# Substitutions in a minibinder against a Manduca sexta lipid-recognition protein

Target, the MD-2-related lipid-recognition protein of Manduca sexta: EEQAIFYNCEEASEAVCSVKEVRINPCNPNKKCIFKKGVNASISFDFEPNFASSKLVTTLYGPFDVEFDEMTNVDACQYTKCPTEPGKSQVLDYTLYIGKKLPQGTYTFKWKLWNPEETSQLCCFKTTIKIRK

Starting binder, 82 residues: LNVSPAEQQRRLSAMMQGFARRLRRMIREGATEAEFEAFFAEARRAVEEAIELYGAEDKRQPFEFYIAYFAERAAQALARQR

In silico complex, binder last:
């Protein structure tokens, strides 16, 4: 498990939720997260919500902000602690399968995590993944 | 063409999000193999036109990613019909 380079989303505010660290497995030692097709990738990220919510949903976006159907409005409380506590960091853990037919290349993915009852209560980051043969 | 990079990205994103919505509807409604083939022909033409219009060869890889993803979704839907 290695720390991944990540960026804040334009629509997100660190005052509302701060993503502290993103860890991805498998990742290559050259500081790029490179996956072979047909393997599982796990992601773990630390975030500090500045809001209290008993409900959280998550959506994964690929290029062009197109949602993945498998990860649209998924109950995030299965993968992280709910309720959130303002100012207290917590971890979300998730495992994603890299399809065997996806083309190799470098892609930016966006993770959003939010309170479905107050959508301004949002945690969001982007990271870049390379898929190889 | 006199469009900012940000506006180009918004237009490309809107195009692909539209194709994604159409595919989801086609799957829900039990589209035929011929209908999916026509959808992909249209999507590929739209991608080529967009790349030429904006000089956006660097966007070819992300477009190909989604064409492959959509094609797998369509294949799964067809297999469930049989």
């Amino acid at each position: 498990e290695e720390q991944a380079i990540f960026y804040n989303c334009e629509e997100a505010s660190e005052a509302v939720c701060s993503v502290k660290e993103v860890r991805i497995n498998p990742c290559n030692p050259n500081k790029k997260c490179i996956f072979k097709k047909g393997v599982n990738a796990s992601i773990s990220f630390d975030f500090e919500p500045n809001f209290a919510s008993s409900k959280l949903v998550t959506t994964l976006y690929g290029p062009f902000d197109v949602e993945f159907d498998e990860m649209t409005n998924v109950d995030a409380c299965q993968y992280t602690k709910c309720p959130t506590e303002p100012g207290k960091s917590q971890v979300l853990d998730y495992t994603l399968y890299i399809g065997k037919k996806l083309p190799q290349g470098t892609y930016t993915f966006k993770w959003k995590l939010w309170n479905p009852e107050e959508t301004s209560q949002l945690c969001c980051f982007k990271t870049t993944i390379k898929i190889r043969k | 063409l006199n469009v900012s990079p940000a506006e180009q990205q918004r237009r490309l994103s809107a195009m692909m999000q539209g194709f994604a919505r159409r595919l989801r509807r086609m799957i829900r409604e039990g589209a035929t193999e011929a209908e999916f083939e026509a959808f992909f022909a249209e999507a590929r033409r739209a991608v080529e036109e967009a790349i030429e219009l904006y000089g956006a060869e660097d966007k070819r890889q992300p477009f190909e990613f989604y064409i492959a993803y959509f094609a797998e979704r369509a294949a799964q839907a067809l297999a469930r019909q049989r």

The target site spans strands and loops, with hydrophobic residues (Pro63, Phe64, Val66, Phe68, Leu102, Pro103, Tyr107) beside acidic ones (Asp65, Glu67, Asp69, Glu70). The binder meets it with helices 1 and 3. All structures and changes in binding here are computed, not measured.

## Round 1

Q: In which direction, if any, does Gln17Arg/Ala41Arg/Lys59Leu move binding?

A: Predicted binding hardly moves. Arg17 trades a backbone hydrogen bond to target Phe64 for a salt bridge to target Glu67. Leu59 packs against target Phe64, but binder Leu12, Ser13 and Phe63 leave it, so gains and losses may cancel. Arg41, in helix 2, makes no lasting contact. The start remains the running best.

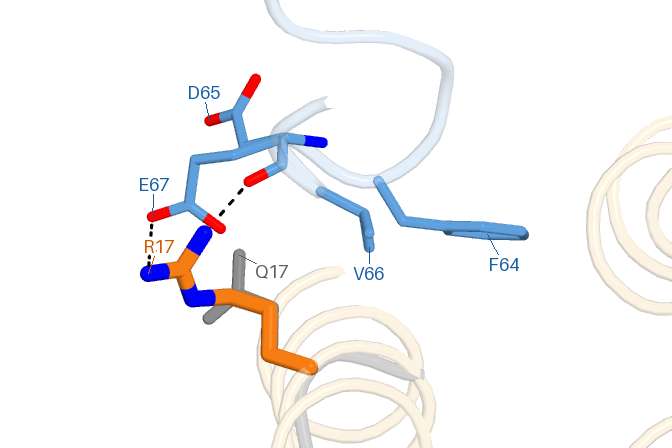
Gln17Arg near target Phe64, Asp65 and Glu67, with the old side chain gray, the new orange and the target blue. Here and below, any dashes link polar atoms that lie close in one sampled model; the text follows the consensus of the predictions, so the two can differ.

## Round 2

Q: Is binding diminished in the Arg24Asn/Gln61His/Arg73Asn variant?

A: Yes, predicted binding is diminished. Neutral asparagines cannot replace the arginines' salt bridges to target Glu67 and Asp69, a plausible cause. His61 also bonds to the target backbone at Gln104 instead of Thr106.

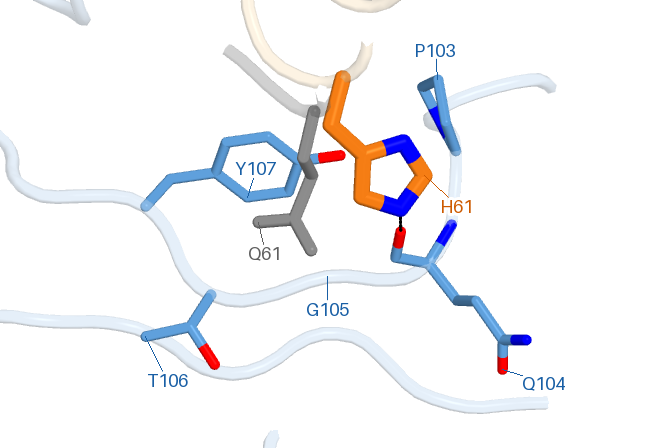
Gln61His beside target Gln104, Gly105, Thr106 and Tyr107.

## Round 3

Q: Would Lys59Leu/Phe63Tyr/Tyr69Leu bind any differently from the running best?

A: Yes, more weakly, by prediction. Tyr69 lies against target Phe68 and hydrogen-bonds to target Asp69 and Glu70. Leucine, shorter and lacking a hydroxyl, gives up nearly all of this, which may explain the decline. Leu59 meets target Phe64 as Tyr63 withdraws.

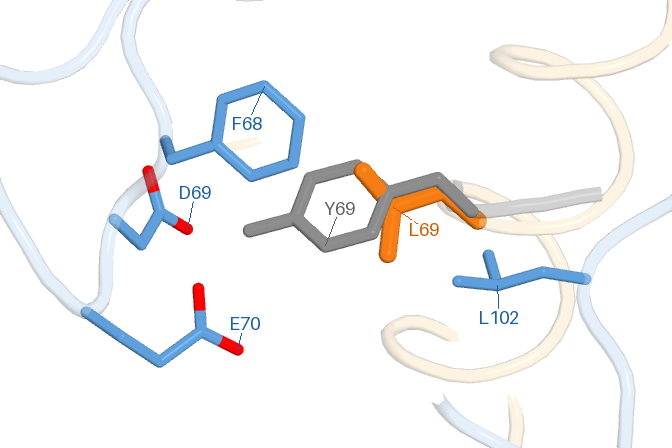
Tyr69Leu with target Phe68, Asp69 and Glu70.

## Round 4

Q: Is Gln17Phe/Glu72Gln something I'd regret ordering?

A: Probably; modelled binding gets worse. Phe17 cannot make glutamine's hydrogen bonds to the target backbone at Phe64 and Asp65. Gln72 swaps a salt bridge with target Lys101 for packing and a backbone bond, and binder Arg24 loses target Glu67.

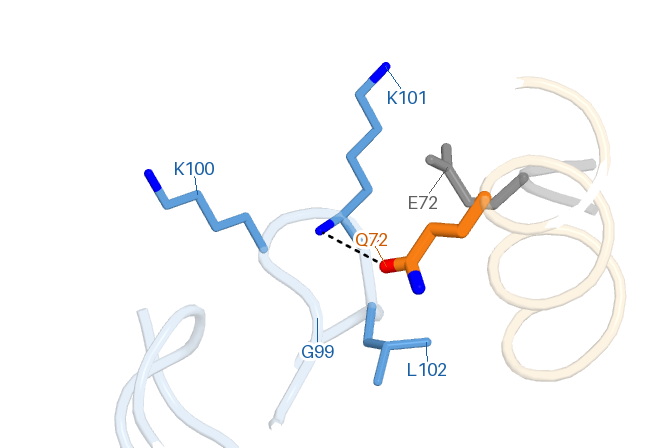
Glu72Gln near target Lys101 and Leu102.

## Round 5

Q: Does Ser13Met/Arg24His/Ala68Phe gain or lose affinity?

A: It loses predicted affinity. Binder Met13 and Phe68 add packing, but His24 abandons the salt bridges to target Glu67 and Asp69, and binder Glu72 parts from target Lys101. The lost charge pairs seem to outweigh the extra surface.

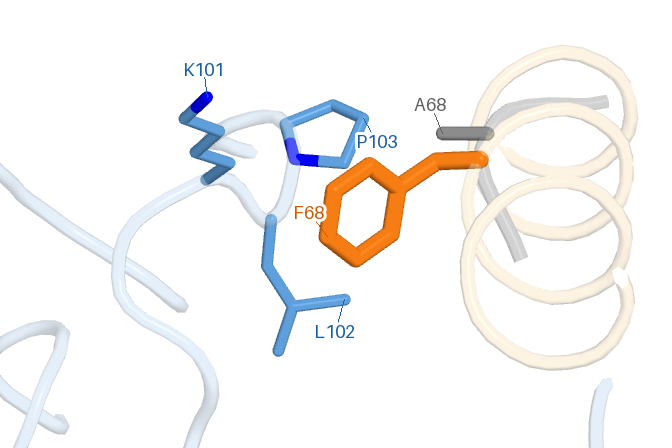
Ala68Phe beside target Lys101, Leu102 and Pro103.

## Round 6

Q: Where does Met16Phe/Ala20Leu/Arg73Lys land relative to the running best?

A: Below it in predicted binding. Phe16 reaches target Val66, Leu20 meets target Glu67, and Lys73 adds a salt bridge to target Glu70. The cost may lie elsewhere: binder Gln17 and Arg24 lose bonds to the target backbone, and Glu72 loses its salt bridge.

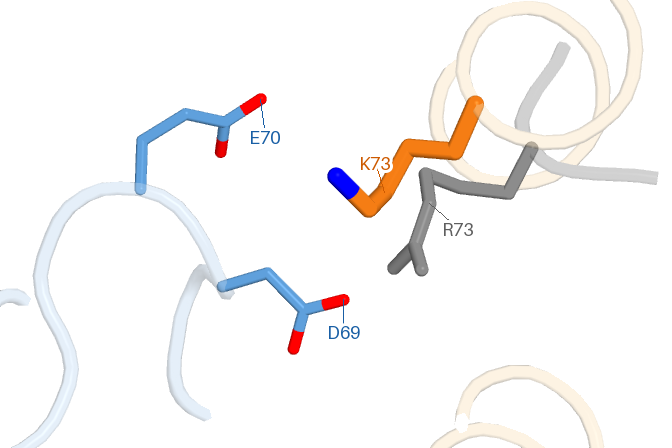
Arg73Lys with target Asp69 and Glu70.

## Round 7

Q: Which way, if at all, does binding move with Met16Phe/Gln17Lys/Phe65Trp?

A: Sharply downward, by prediction. No reliable bound arrangement emerges, so new contacts cannot be read. Binder Phe65 sits among target Pro63, Phe68, Leu102, Pro103, Tyr107 and Phe109. Tryptophan may overfill that pocket, though its companions could share the blame.

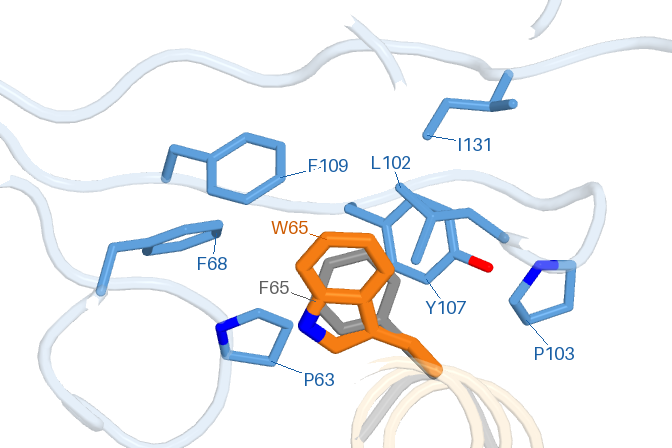
Phe65Trp with target Pro63, Phe68, Leu102, Tyr107 and Phe109.

## Round 8

Q: Does Met16Tyr/Phe63Tyr/Arg73Lys diminish binding?

A: No, computed binding is about the same. Tyr16 keeps contact with target Phe64, while Tyr63 loses it. Lys73 pairs with target Glu70 instead of Asp69, suggesting that either positive side chain can serve. The start is retained.

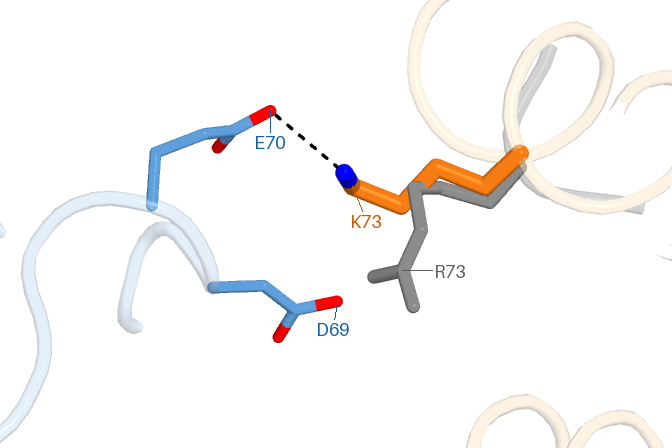
Arg73Lys beside target Asp69 and Glu70.

## Round 9

Q: Would Ser13Asn/Gln17Arg leave the binder binding any differently?

A: Yes, it is predicted to bind more strongly. Asn13, like serine, rests against target Phe64. Arg17 keeps a backbone bond to target Asp65 and adds a salt bridge to target Glu67. That bridge brings no net gain in round 1, so the accompanying substitutions appear to matter. Both changes are carried forward.

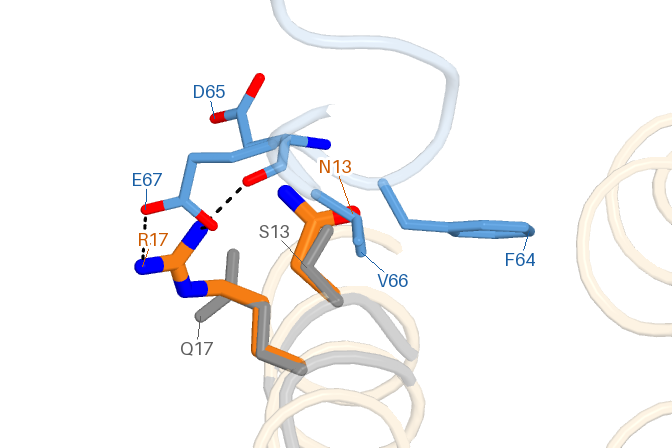
Gln17Arg and Ser13Asn near target Phe64, Asp65 and Glu67.

## Round 10

Q: Would I regret ordering Arg24Asn/Phe63Ile/Glu72Trp?

A: Probably; expected binding declines. Ile63 preserves packing against target Phe64, but Asn24 and Trp72 surrender salt bridges to target Glu67, Asp69 and Lys101. Lost charge pairing is again a likely cause.

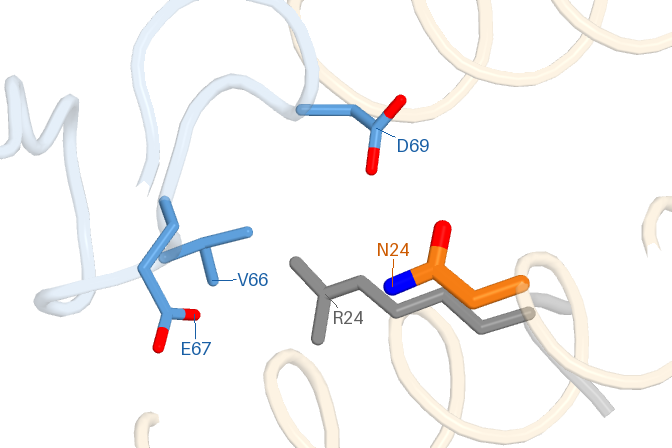
Arg24Asn with target Val66, Glu67 and Asp69.

## Round 11

Q: Is affinity gained or lost with Met16Leu/Arg17Tyr/Tyr66Ser?

A: Predicted affinity is gained. The contacts do not readily explain why: Tyr17 loses arginine's polar bonds, and Ser66 gives up extensive packing and backbone bonds to target Gly62 and Val66. Leu16 stays on target Phe64. Binder Phe70 now reaches target Val66, perhaps using vacated space. All three substitutions are kept.

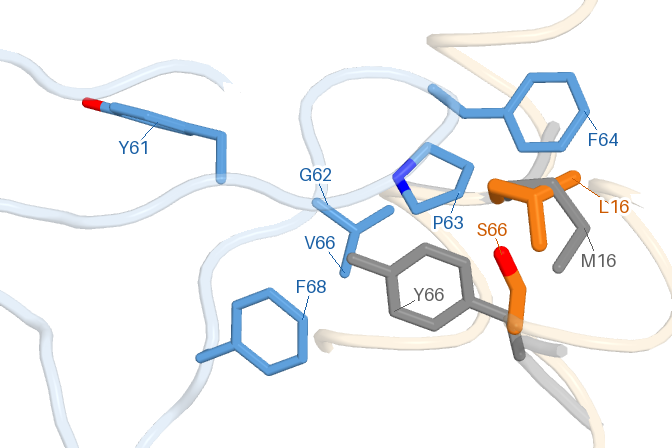
Tyr66Ser and Met16Leu near target Gly62, Pro63, Phe64 and Val66.

## Round 12

Q: Where does Arg24Ile/Phe63Tyr stand against the running best?

A: Far below it in modelled binding. The binder sits differently, and neither new residue holds the target. Since Phe63Tyr is tolerated in round 8, suspicion falls on losing Arg24's salt bridges to target Glu67 and Asp69.

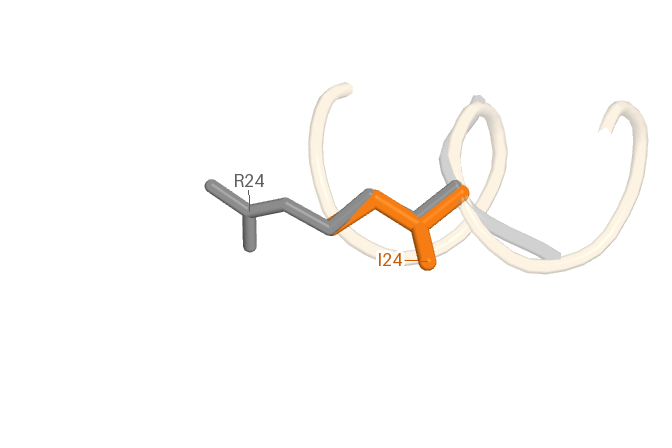
Arg24Ile, with the old binder overlaid on the new pose and no target residue near enough to draw.

## Round 13

Q: In which direction, if any, does Leu16Met/Gln61Pro/Ser66Tyr take binding?

A: Downward: predicted binding deteriorates greatly. Met16 stays on target Phe64 and Tyr66 recovers its backbone bonds. However, Pro61 contacts target Gly105 instead of Tyr107, binder Phe65 and Ala68 leave target Pro103, and Arg24 loses its bridge to target Glu67. Proline, with its rigid backbone, may distort helix 3.

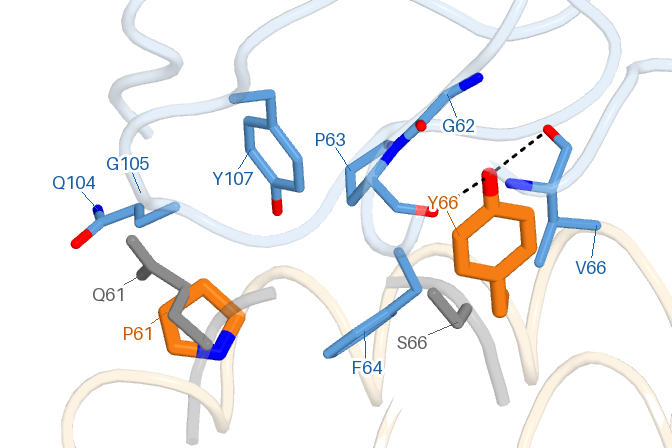
Ser66Tyr and Gln61Pro with target Gly62, Pro63, Val66, Gly105 and Tyr107.

## Round 14

Q: Is binding diminished in the Ala68Trp/Glu72Asp variant?

A: No, predicted binding is essentially unchanged. Trp68 adds packing and a backbone bond to target Lys101. Asp72 pairs with target Lys100 but approaches the like-charged target Glu70, possibly offsetting the gains. Neither substitution is kept.

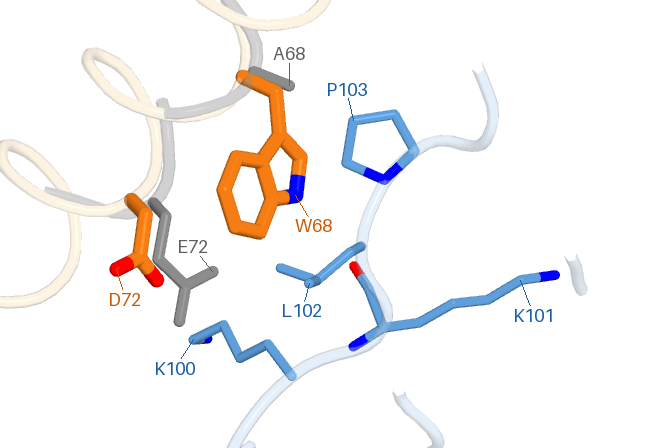
Ala68Trp and Glu72Asp beside target Lys100, Lys101, Leu102 and Pro103.

## Round 15

Q: Would Asn13Met/Arg24Lys/Lys59Trp bind any differently?

A: Yes, it is expected to bind far more weakly. Met13 and Trp59 lie against target Phe64, but Lys24 fails to bridge to target Glu67 and Asp69. Charge alone seems insufficient here; arginine's longer reach and broad guanidinium group may matter.

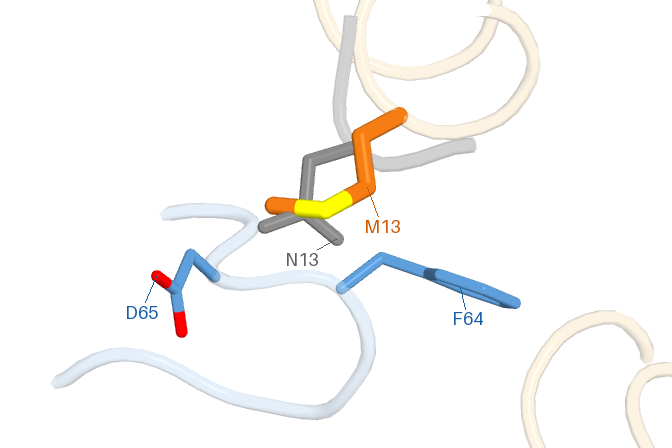
Asn13Met with target Phe64 and Asp65.

## Round 16

Q: Is Leu16Met an order I'd regret?

A: No, it improves predicted binding and is carried forward. Both residues touch target Phe64, so the contacts offer no explanation, though flexible, unbranched methionine may fit better. This isolated change suggests that round 11 owes its gain to position 17, position 66 or both.

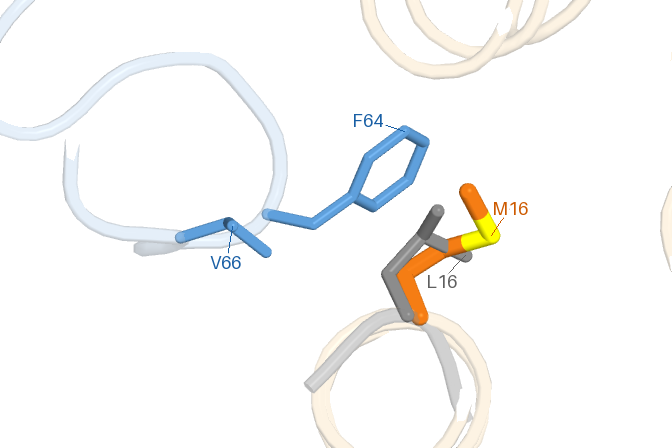
Leu16Met near target Phe64 and Val66.

## Round 17

Q: Does Asn13Tyr/Pro62Leu/Phe65Met gain or lose affinity?

A: It gains predicted affinity, and all three are kept. The binder shifts: Tyr13 stays on target Phe64, Leu62 only grazes it, and Met65 retains just target Pro63 and Tyr107 from phenylalanine's pocket. Binder Tyr17 now packs against target Phe64 and Asp65, and Leu23 against target Val66. The benefit may come from this reseating.

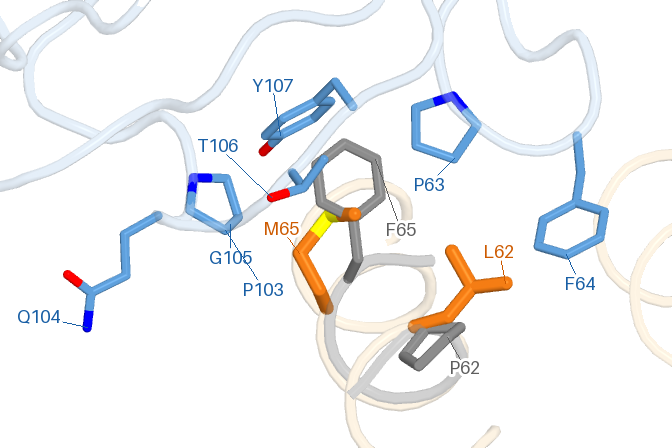
Phe65Met and Pro62Leu near target Pro63, Phe64 and Tyr107, with the old binder overlaid on the new pose.

## What the target wants

The round 17 design is the overall best, far above the start in predicted binding: LNVSPAEQQRRLYAMMYGFARRLRRMIREGATEAEFEAFFAEARRAVEEAIELYGAEDKRQLFEMSIAYFAERAAQALARQR

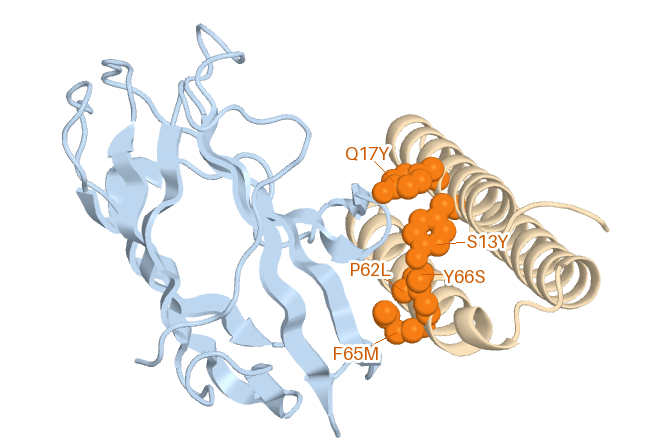
The final complex, target pale blue and binder pale orange, with side chains that differ from the start as orange spheres.

The predictions favor a largely hydrophobic cradle for target Phe64. In the confidently modelled final interface, binder Tyr13, Met16, Tyr17, Phe63, Ser66 and Phe70 supply it, with methionine preferred over leucine at 16. Binder Tyr69 packs across target Pro63, Phe68, Leu102 and Tyr107 while bonding to the target backbone. Smaller side chains at 65 and 66 are favored in combination with other changes.

For the acidic stretch, the predictions favor long, positive side chains: binder Arg24 pairs with target Glu67, and Arg73 and Arg80 with target Asp69. They argue most consistently against replacing Arg24, even with lysine. They also caution against binder Pro61, Trp65 and Leu69, although none of these unfavorable changes is tested alone.